Mutating a nanobody against a Meloidogyne ubiquitin-like domain

The target came from a ubiquitin-like domain-containing protein of the nematode Meloidogyne: LLLLKPTARMQMPVLKKHPWIPLAQGIIQVIVKDTYRDSKMAIQMQPNDTILGLKNKIAERNGVSTDTQRLVFRGQQLENNYTLSHYNIVDNTSVDLVMRCQGGEI

The starting binder was a 119-residue nanobody: QVQLVESGGGLVQAGGTLKLSCAASGSISSFSRLAWYRQAPGKQRELVASIYSEDLTVYADSVKGRFTISKDNAENTLYLRMNSLKPEDTAVYYCKADPSYLDSDYDYWGQGTQVTVSS

Structure prediction before any mutation:
């Protein structure tokens, strides 16, 4: 909820480190392991994003519809309506993408 | 660091049974996932089965109901029991171990064991 709207504050010569530059503290990288093809993708998320939000971004990358995706983390299947923070998914956390009843049709 | 060695492959008639073993040189309880993959000639390697815990296993559709993945932490061994084998199950089968979710990206693979199912 706390989001830095850019507030102009001049700081000499460190523009890339200026505090008004959009705060990235809520941005995490989630590593999604496609267990079928044994490949990985990195997805940028915020901790309060939902598991469904993550599945949507996976679908944008690989074309697999969200209703056929299953995500597994710490031995637990992740449910769409819960947030990444609910599951303690933090920066550089790996989650497994599995396809229940997938027959290798692709 | 960890070595995985598969065994138990061979030639079997259609409808037959084989049990594959994957012996690890270290503790398997430290891995987040253990899995069997297979690769048939001219095809991409594909997932056969994964085990995350005794209560969470995943199977490819083509083997569901016929294959069973299991592990023995005390023996540091992963298993694949294959029943009702079909010629299309012919492939090299590979054991794989994945590290913890927040650890190194080291993936450990075995060298593979050949399974040939004759019609």
């Amino acid at each position: 909820l706390l989001l830095l709207k850019p507030t102009a504050r001049m700081q000499m010569p460190v523009l890339k480190k200026h505090p008004w530059i959009p705060l990235a503290q809520g941005i995490i990288q989630v590593i999604v392991k496609d267990t079928y093809r044994d490949s990985k993708m990195a997805i940028q998320m915020q901790p309060n994003d939902t598991i469904l939000g993550l599945k949507n971004k996976i679908a944008e990358r690989n074309g697999v519809s969200t209703d056929t995706q299953r995500l597994v983390f710490r031995g637990q299947q992740l449910e769409n309506n819960y947030t990444l923070s609910h599951y303690n998914i933090v920066d550089n956390t790996s989650v497994d993408l599995v396809m229940r009843c997938q027959g290798g049709e692709i | 660091q960890v070595q995985l060695v598969e065994s138990g492959g061979g030639l079997v008639q259609a409808g037959g049974t084989l049990k594959l073993s994957c012996a690890a040189s270290g503790s398997i309880s430290s891995f987040s996932r253990l899995a069997w993959y297979r690769q048939a000639p001219g095809k991409q390697r594909e997932l056969v089965a994964s085990i995350y815990s005794e209560d969470l296993t995943v199977y490819a559709d083509s083997v569901k109901g016929r294959f069973t993945i299991s592990k023995d932490n005390a023996e540091n061994t992963l298993y694949l029991r294959m029943n009702s084998l079909k010629p299309e199950d012919t492939a090299v089968y590979y054991c794989k171990a994945d590290p913890s979710y927040l650890d190194s990206d080291y993936d450990y693979w075995g060298q593979g064991t050949q399974v040939t199912v004759s019609s």

Numbering runs sequentially along each chain, without an antibody numbering scheme. Every structure and binding verdict here came from computation, not experiment.

The site mixed charged and hydrophobic side chains across several strands and loops. Binder R33, in the first binding loop (CDR1), formed a salt bridge with target D96, while Y52 in CDR2 hydrogen-bonded to that aspartate and lay against target V72. In CDR3, binder K96 and D98 paired with target D38 and K33, respectively. The nanobody's framework covered the target's T35 to D38 stretch. Each candidate was compared with the parent sequence, meaning the best design up to that point.

The first candidate combined S32D in CDR1 with P99I, S100Q and L102P in CDR3, and was a better predicted binder. None of the original residues had held a steady contact. In a shifted pose, binder Q100 hydrogen-bonded to the target backbone at V72, R74 and S94 and to the D96 side chain, and packed against target F73 and S94. Binder P102 met target V90, D32 grazed target R74, and I99 made no lasting contact. Glutamine's reach and its ability to donate and accept hydrogen bonds make it a plausible contributor, though it was not tested alone. All four mutations were carried forward.

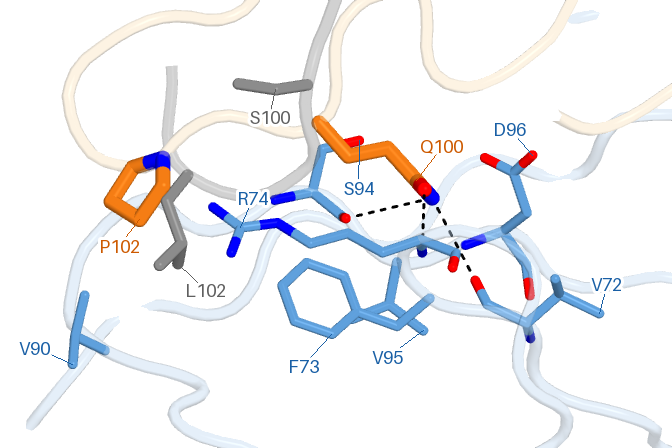
S100Q and L102P near target V72, F73, R74, V90, S94 and D96, with old side chains gray, new ones orange and target residues blue. Dashes in these pictures mark polar contacts in a single prediction; the discussion ignores those that don't recur across predictions.

D32S, I99K, Q100S and P102L together were predicted to be harmful. Three of these restored starting residues, and the pose moved again. Serine at binder position 100 kept none of glutamine's contacts, probably being too short, and L102 only brushed target N92 and S94. Neither S32 nor K99 engaged the target steadily.

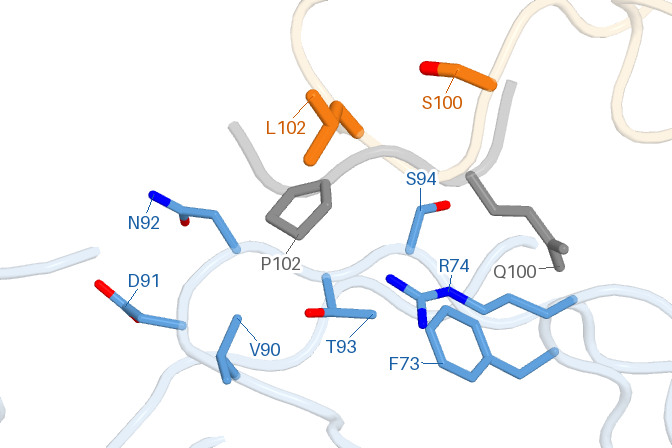
Q100S and P102L beside target F73, R74 and V90 to S94.

With Y52L, D98Q, Q100P and D105Q, the nanobody was far less likely to bind, by the model. No reliable pose emerged. In the parent sequence, binder Y52 and Q100 both hydrogen-bonded to target D96, which leucine and proline side chains cannot do, while binder D98 and D105 formed salt bridges with target K33 and K40. Any of these losses could have mattered.

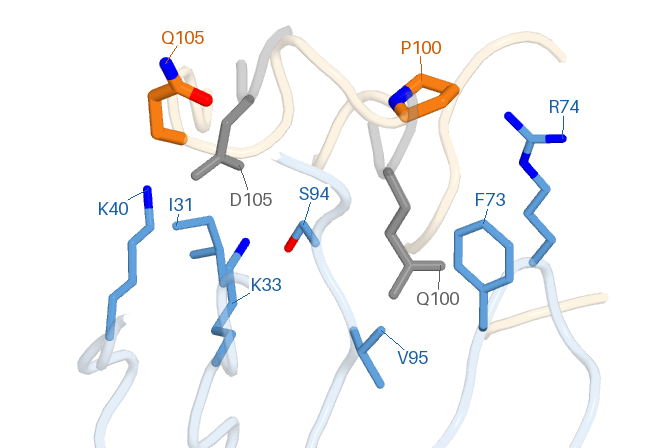
Q100P and D105Q among target I31, K33, K40, F73, R74 and S94.

A candidate carrying D32S, Y52S, Y101A and P102A was a much poorer predicted binder. It could not be placed with confidence. Serine lacks the ring that binder Y52 had laid on target V72 and G75, and the alanines trimmed side chains near target R74, N92 and V90. Lost packing is a reasonable, unproven explanation.

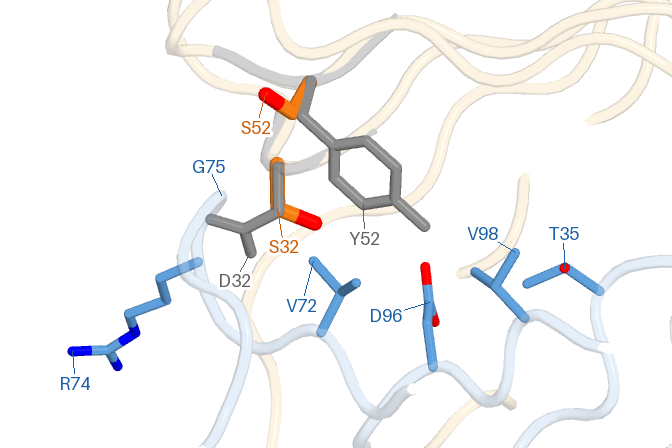
Y52S and D32S near target V72, R74, G75 and D96.

Y106E, alone in CDR3, was predicted to be helpful. Neither tyrosine nor glutamate held a steady contact there, so the effect appears indirect. Nearby, binder D103 gained a salt bridge with target K40 and packing on target I31, and binder Y101 settled against target N92, perhaps reflecting a rearranged loop. This candidate became the parent sequence.

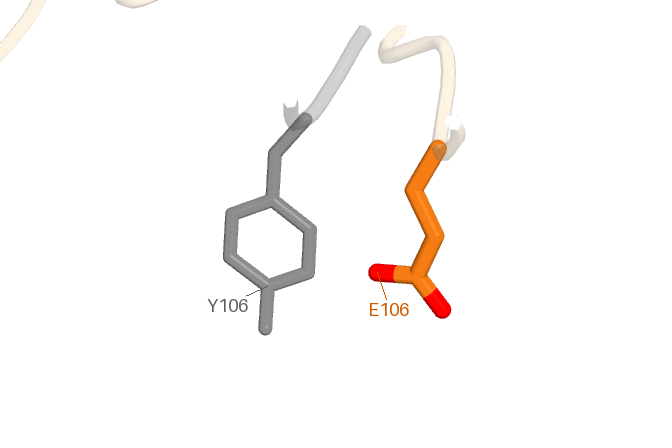
Y106E, with no target residue close enough to be drawn.

The combination of F31L, S53N, E54N and Q100D made binding much less likely in the model. Binder D100 found a salt bridge with target K33, but gave up glutamine's hydrogen bonds and put a negative charge near target D96. Binder D103 also lost its hold on target I31, K40 and N92. A new hydrogen bond from binder N54 to the target's G75 backbone evidently did not compensate, and L31 and N53 made no steady contact.

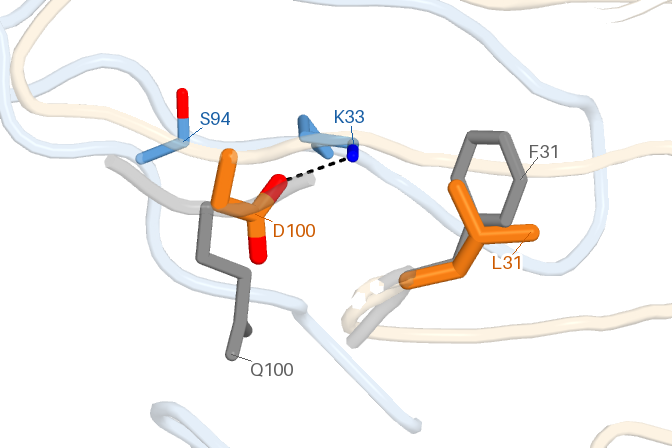
Q100D and F31L, with target K33 and S94.

Next came Y52F, I99E, P102E and D103N, predicted to be very harmful. The model found no dependable pose. Phenylalanine keeps the ring at binder position 52 but lacks the hydroxyl for bonding to target D96, and asparagine at 103 cannot form a salt bridge with target K40. Two glutamates also entered CDR3, so the hydroxyl's importance remained uncertain.

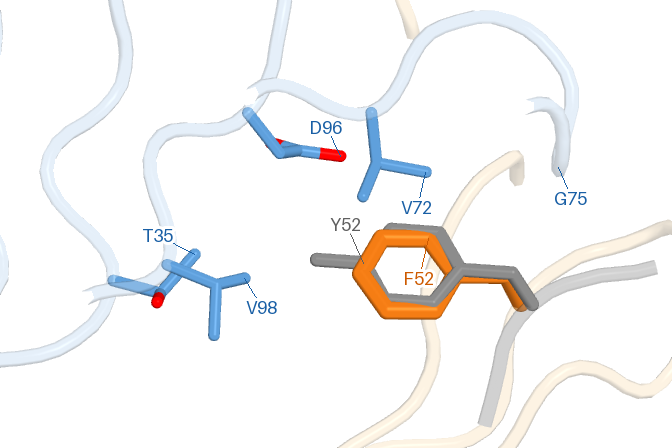
Y52F beside target T35, V72, G75, D96 and V98.

Pairing D32H with L56S gave a far poorer predicted binder. In the parent sequence, binder D32 now formed a salt bridge with target R74; histidine instead hydrogen-bonded to target D96. Serine at 56, in CDR2, lost leucine's packing on target V72. The pose shifted and binder Q100 lost contacts with target V72 and S94, suggesting that the disturbance spread beyond the mutated positions.

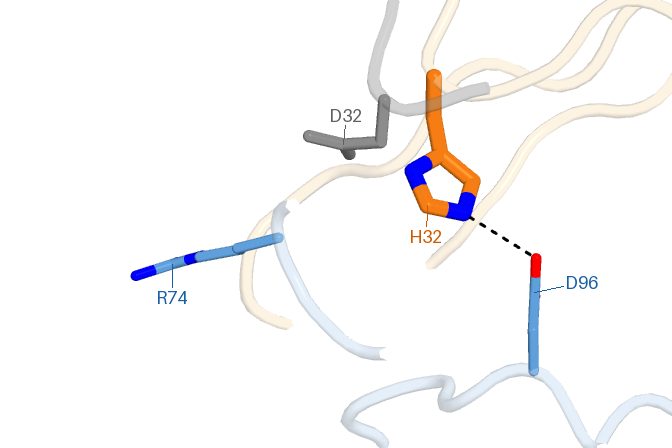
D32H with target R74 and D96.

K96H, at the base of CDR3, was predicted to be harmful. The binder's lysine had packed against target D38 and formed a salt bridge with it, whereas histidine made no steady contact. Histidine is shorter and mostly uncharged at neutral pH, so this single mutation suggests that target D38 favors a long, positive partner.

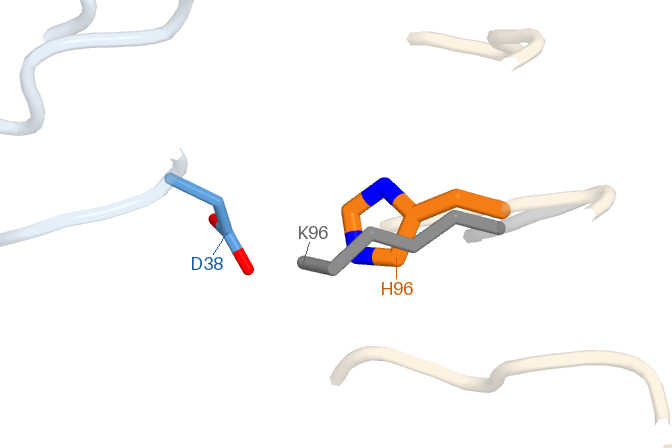
K96H next to target D38.

The candidate with D32Q and D98N was less likely to bind, by the model. Both mutations exchanged an acid for a neutral amide and removed a salt bridge. Binder Q32 still lay against target R74 and added a hydrogen bond to target D96, while N98 scarcely reached target K33. In the shifted pose, binder D105 took over target K33, but binder R33 lost its salt bridge with target D96.

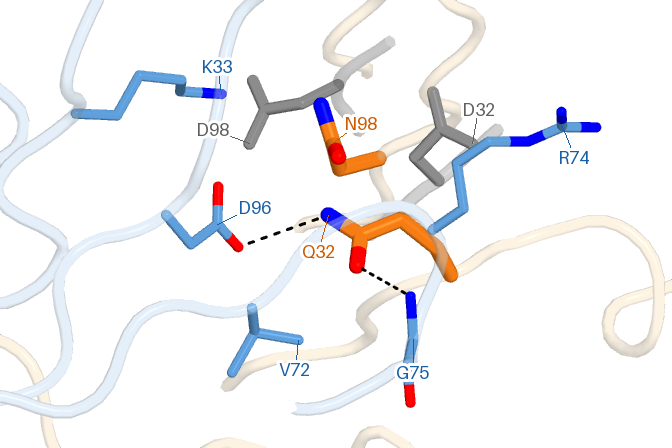
D32Q and D98N near target K33, V72, R74, G75 and D96.

D32E, R33H, P102L and D103W were predicted to be strongly harmful as a group. No trustworthy pose was obtained. Histidine would poorly replace binder R33 as a charged partner for target D96, and tryptophan put a bulky ring where binder D103 had fitted against target I31, K40, N92 and S94. The individual effects could not be separated.

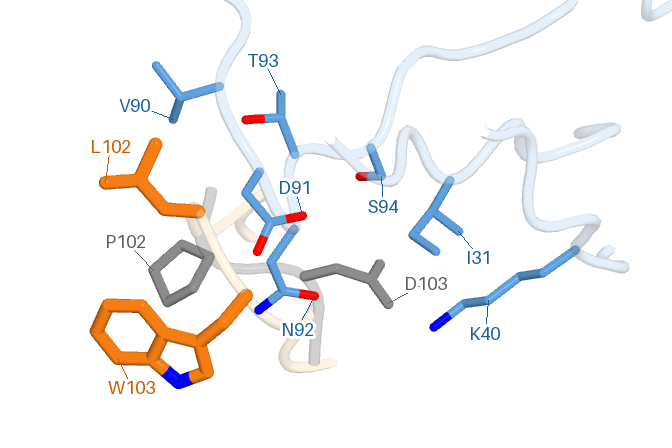
D103W and P102L beside target I31, K40 and V90 to S94.

Introducing R33N, Y52R, I99V and P102S produced a much poorer predicted binder. This candidate also lacked a credible pose. Binder positions 99 and 102 had been only lightly engaged, but R33 and Y52 both held target D96. Arginine at 52 might in principle pair with that aspartate, yet it did not rescue this combination.

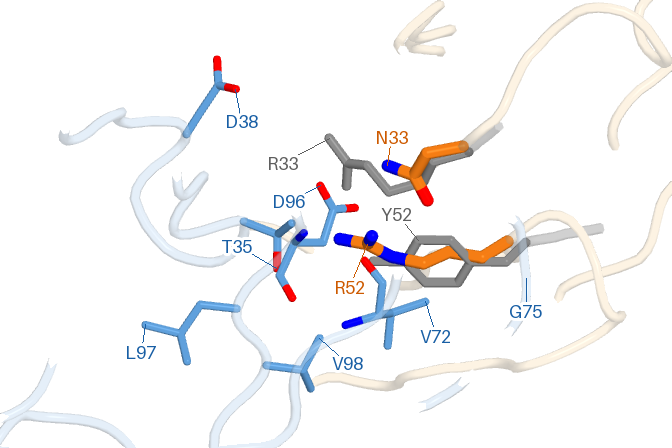
Y52R and R33N near target T35, D38, V72, G75, D96 and V98.

S53Y with D105L lowered the modelled likelihood of binding. Binder L105 gained packing on target K33 and S94, where aspartate had no steady contact in the parent sequence, and Y53 lost serine's faint touch on target R74 and G75. The pose shifted, and binder Q100 lost contacts with target V72 and S94. The new packing may have come at the expense of that polar network.

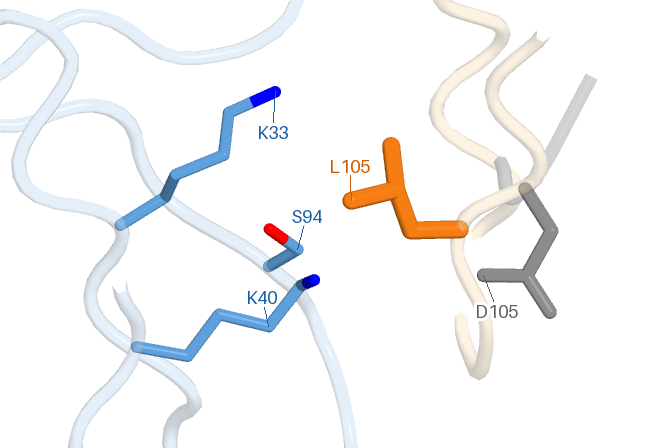
D105L with target K33, K40 and S94.

For S53A and Q100F, the prediction was a far poorer binder. The model could not settle on a pose. Binder S53 had been peripheral, which makes Q100F the likelier cause: a phenyl ring might pack against target F73, but it cannot replace an amide's hydrogen bonds to the target's backbone and D96.

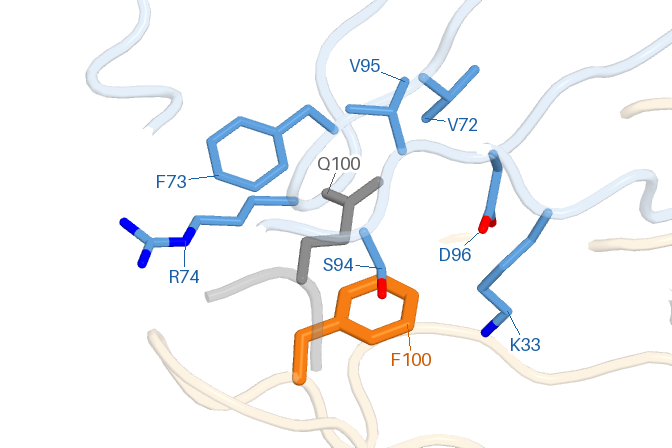
Q100F among target K33, V72 to R74 and S94 to D96.

D98S and D103W together were predicted to be very harmful. Binder S98 lost the salt bridge with target K33, and W103 merely skimmed target V90 in place of aspartate's contacts with target I31, K40, N92 and S94. The pose moved enough that framework Y37 let go of target T35 and D38. Lost charge pairing, added bulk or both could have been responsible.

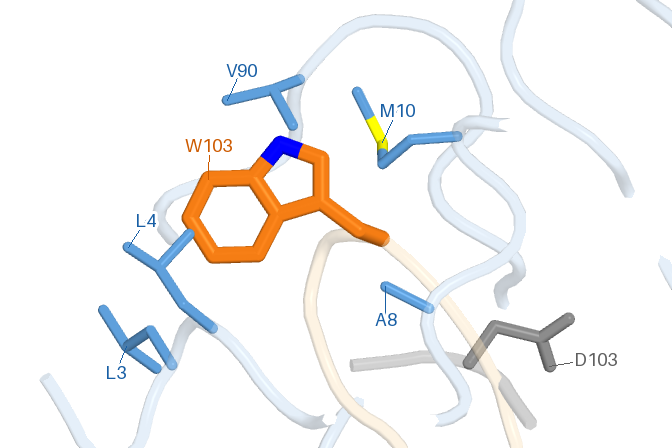
D103W with target L3, L4, A8, M10 and V90.

On its own, Y52D left the nanobody far less likely to bind, by the model. No convincing pose remained. The mutation removed the ring from target V72 and replaced a hydrogen-bond donor to target D96 with a like charge. Together with the other substitutions here, it suggests that both tyrosine's ring and its hydroxyl suit this spot.

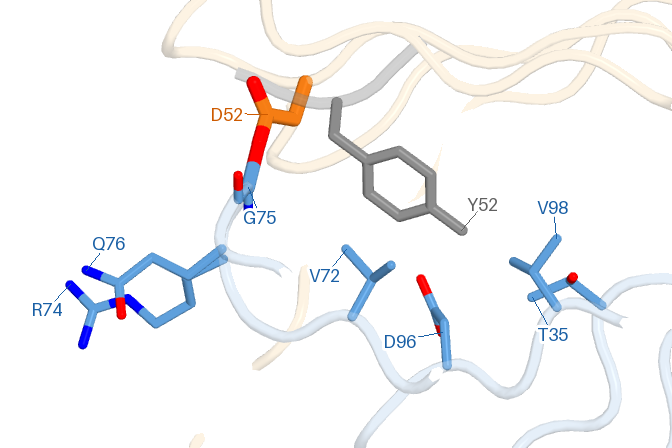
Y52D near target V72, R74, G75, D96 and V98.

The single mutation D32E was predicted to be highly harmful. Glutamate retained the charge and still packed on target R74, but no longer formed the salt bridge. Binder D103 and S104 also lost contacts with target N92 and K40, respectively. Side-chain length may matter at binder position 32, although these modest contact changes do not explain so large an effect.

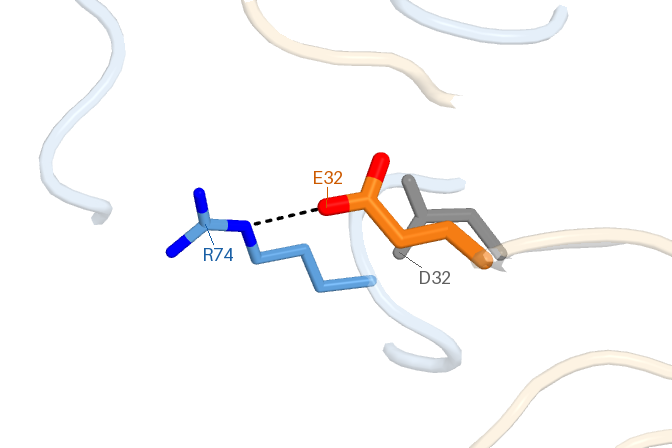
D32E beside target R74.

E54G in CDR2 and D103G in CDR3 yielded a better predicted binder. Position 54 hardly touched target G75 before or after. Binder G103 gave up aspartate's contacts, including the salt bridge with target K40, and made a backbone hydrogen bond to target T93. Binder P102 reached target N88, and Q100 gained a hydrogen bond to target S94 while losing one to V72. Binder D32 stayed against target R74 without its salt bridge. Glycine's flexibility may have let CDR3 settle differently, but neither mutation was tested separately. Both were kept.

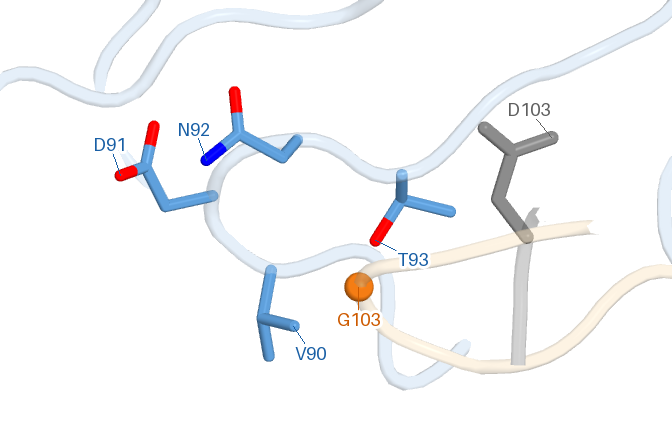
D103G beside target V90, D91, N92 and T93.

That candidate was the best overall, a far better predicted binder than the start, with a confidently modelled interface. It carried S32D, E54G, P99I, S100Q, L102P, D103G and Y106E: QVQLVESGGGLVQAGGTLKLSCAASGSISSFDRLAWYRQAPGKQRELVASIYSGDLTVYADSVKGRFTISKDNAENTLYLRMNSLKPEDTAVYYCKADIQYPGSDEDYWGQGTQVTVSS

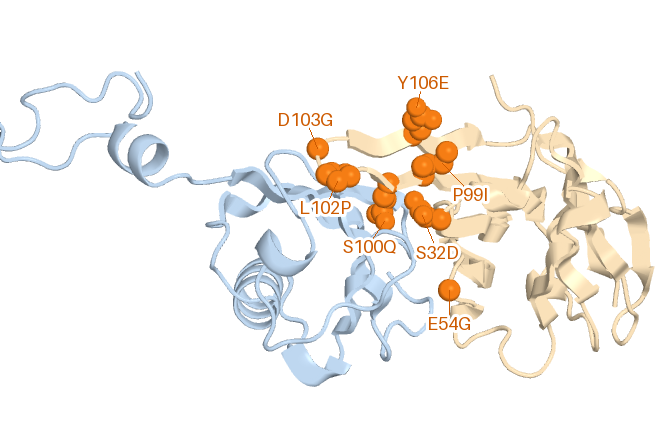
The whole final complex, with the target pale blue, the binder pale orange and side chains that differ from the start as orange spheres.

The predictions favor a binder that surrounds target D96 with complementary partners: arginine at binder position 33, tyrosine at 52, whose ring also covers target V72 and G75, and glutamine at 100, which also reaches target F73, R74 and S94. They favor lysine at binder position 96 for target D38, and aspartate in particular at 32, beside target R74. Of these choices, only those at 32, 52 and 96 were tested by single mutations. The framework contacts of binder Y37, R45, E46, L47 and W109 with target T35 to D38 were present in the best design, but those residues were never varied.

Around CDR3, the favored pattern has proline at 102, glycine at 103, glutamate at 106 and aspartates at 98 and 105, near target K33. Except at 106, that evidence comes from combined mutations. The predictions argue against acids at binder positions 52 and 100, close to target D96, against bulky rings at 100 or 103, and against even the conservative change to glutamate at 32. They also discourage gaining an isolated contact at the cost of the hydrogen-bond network around binder Q100.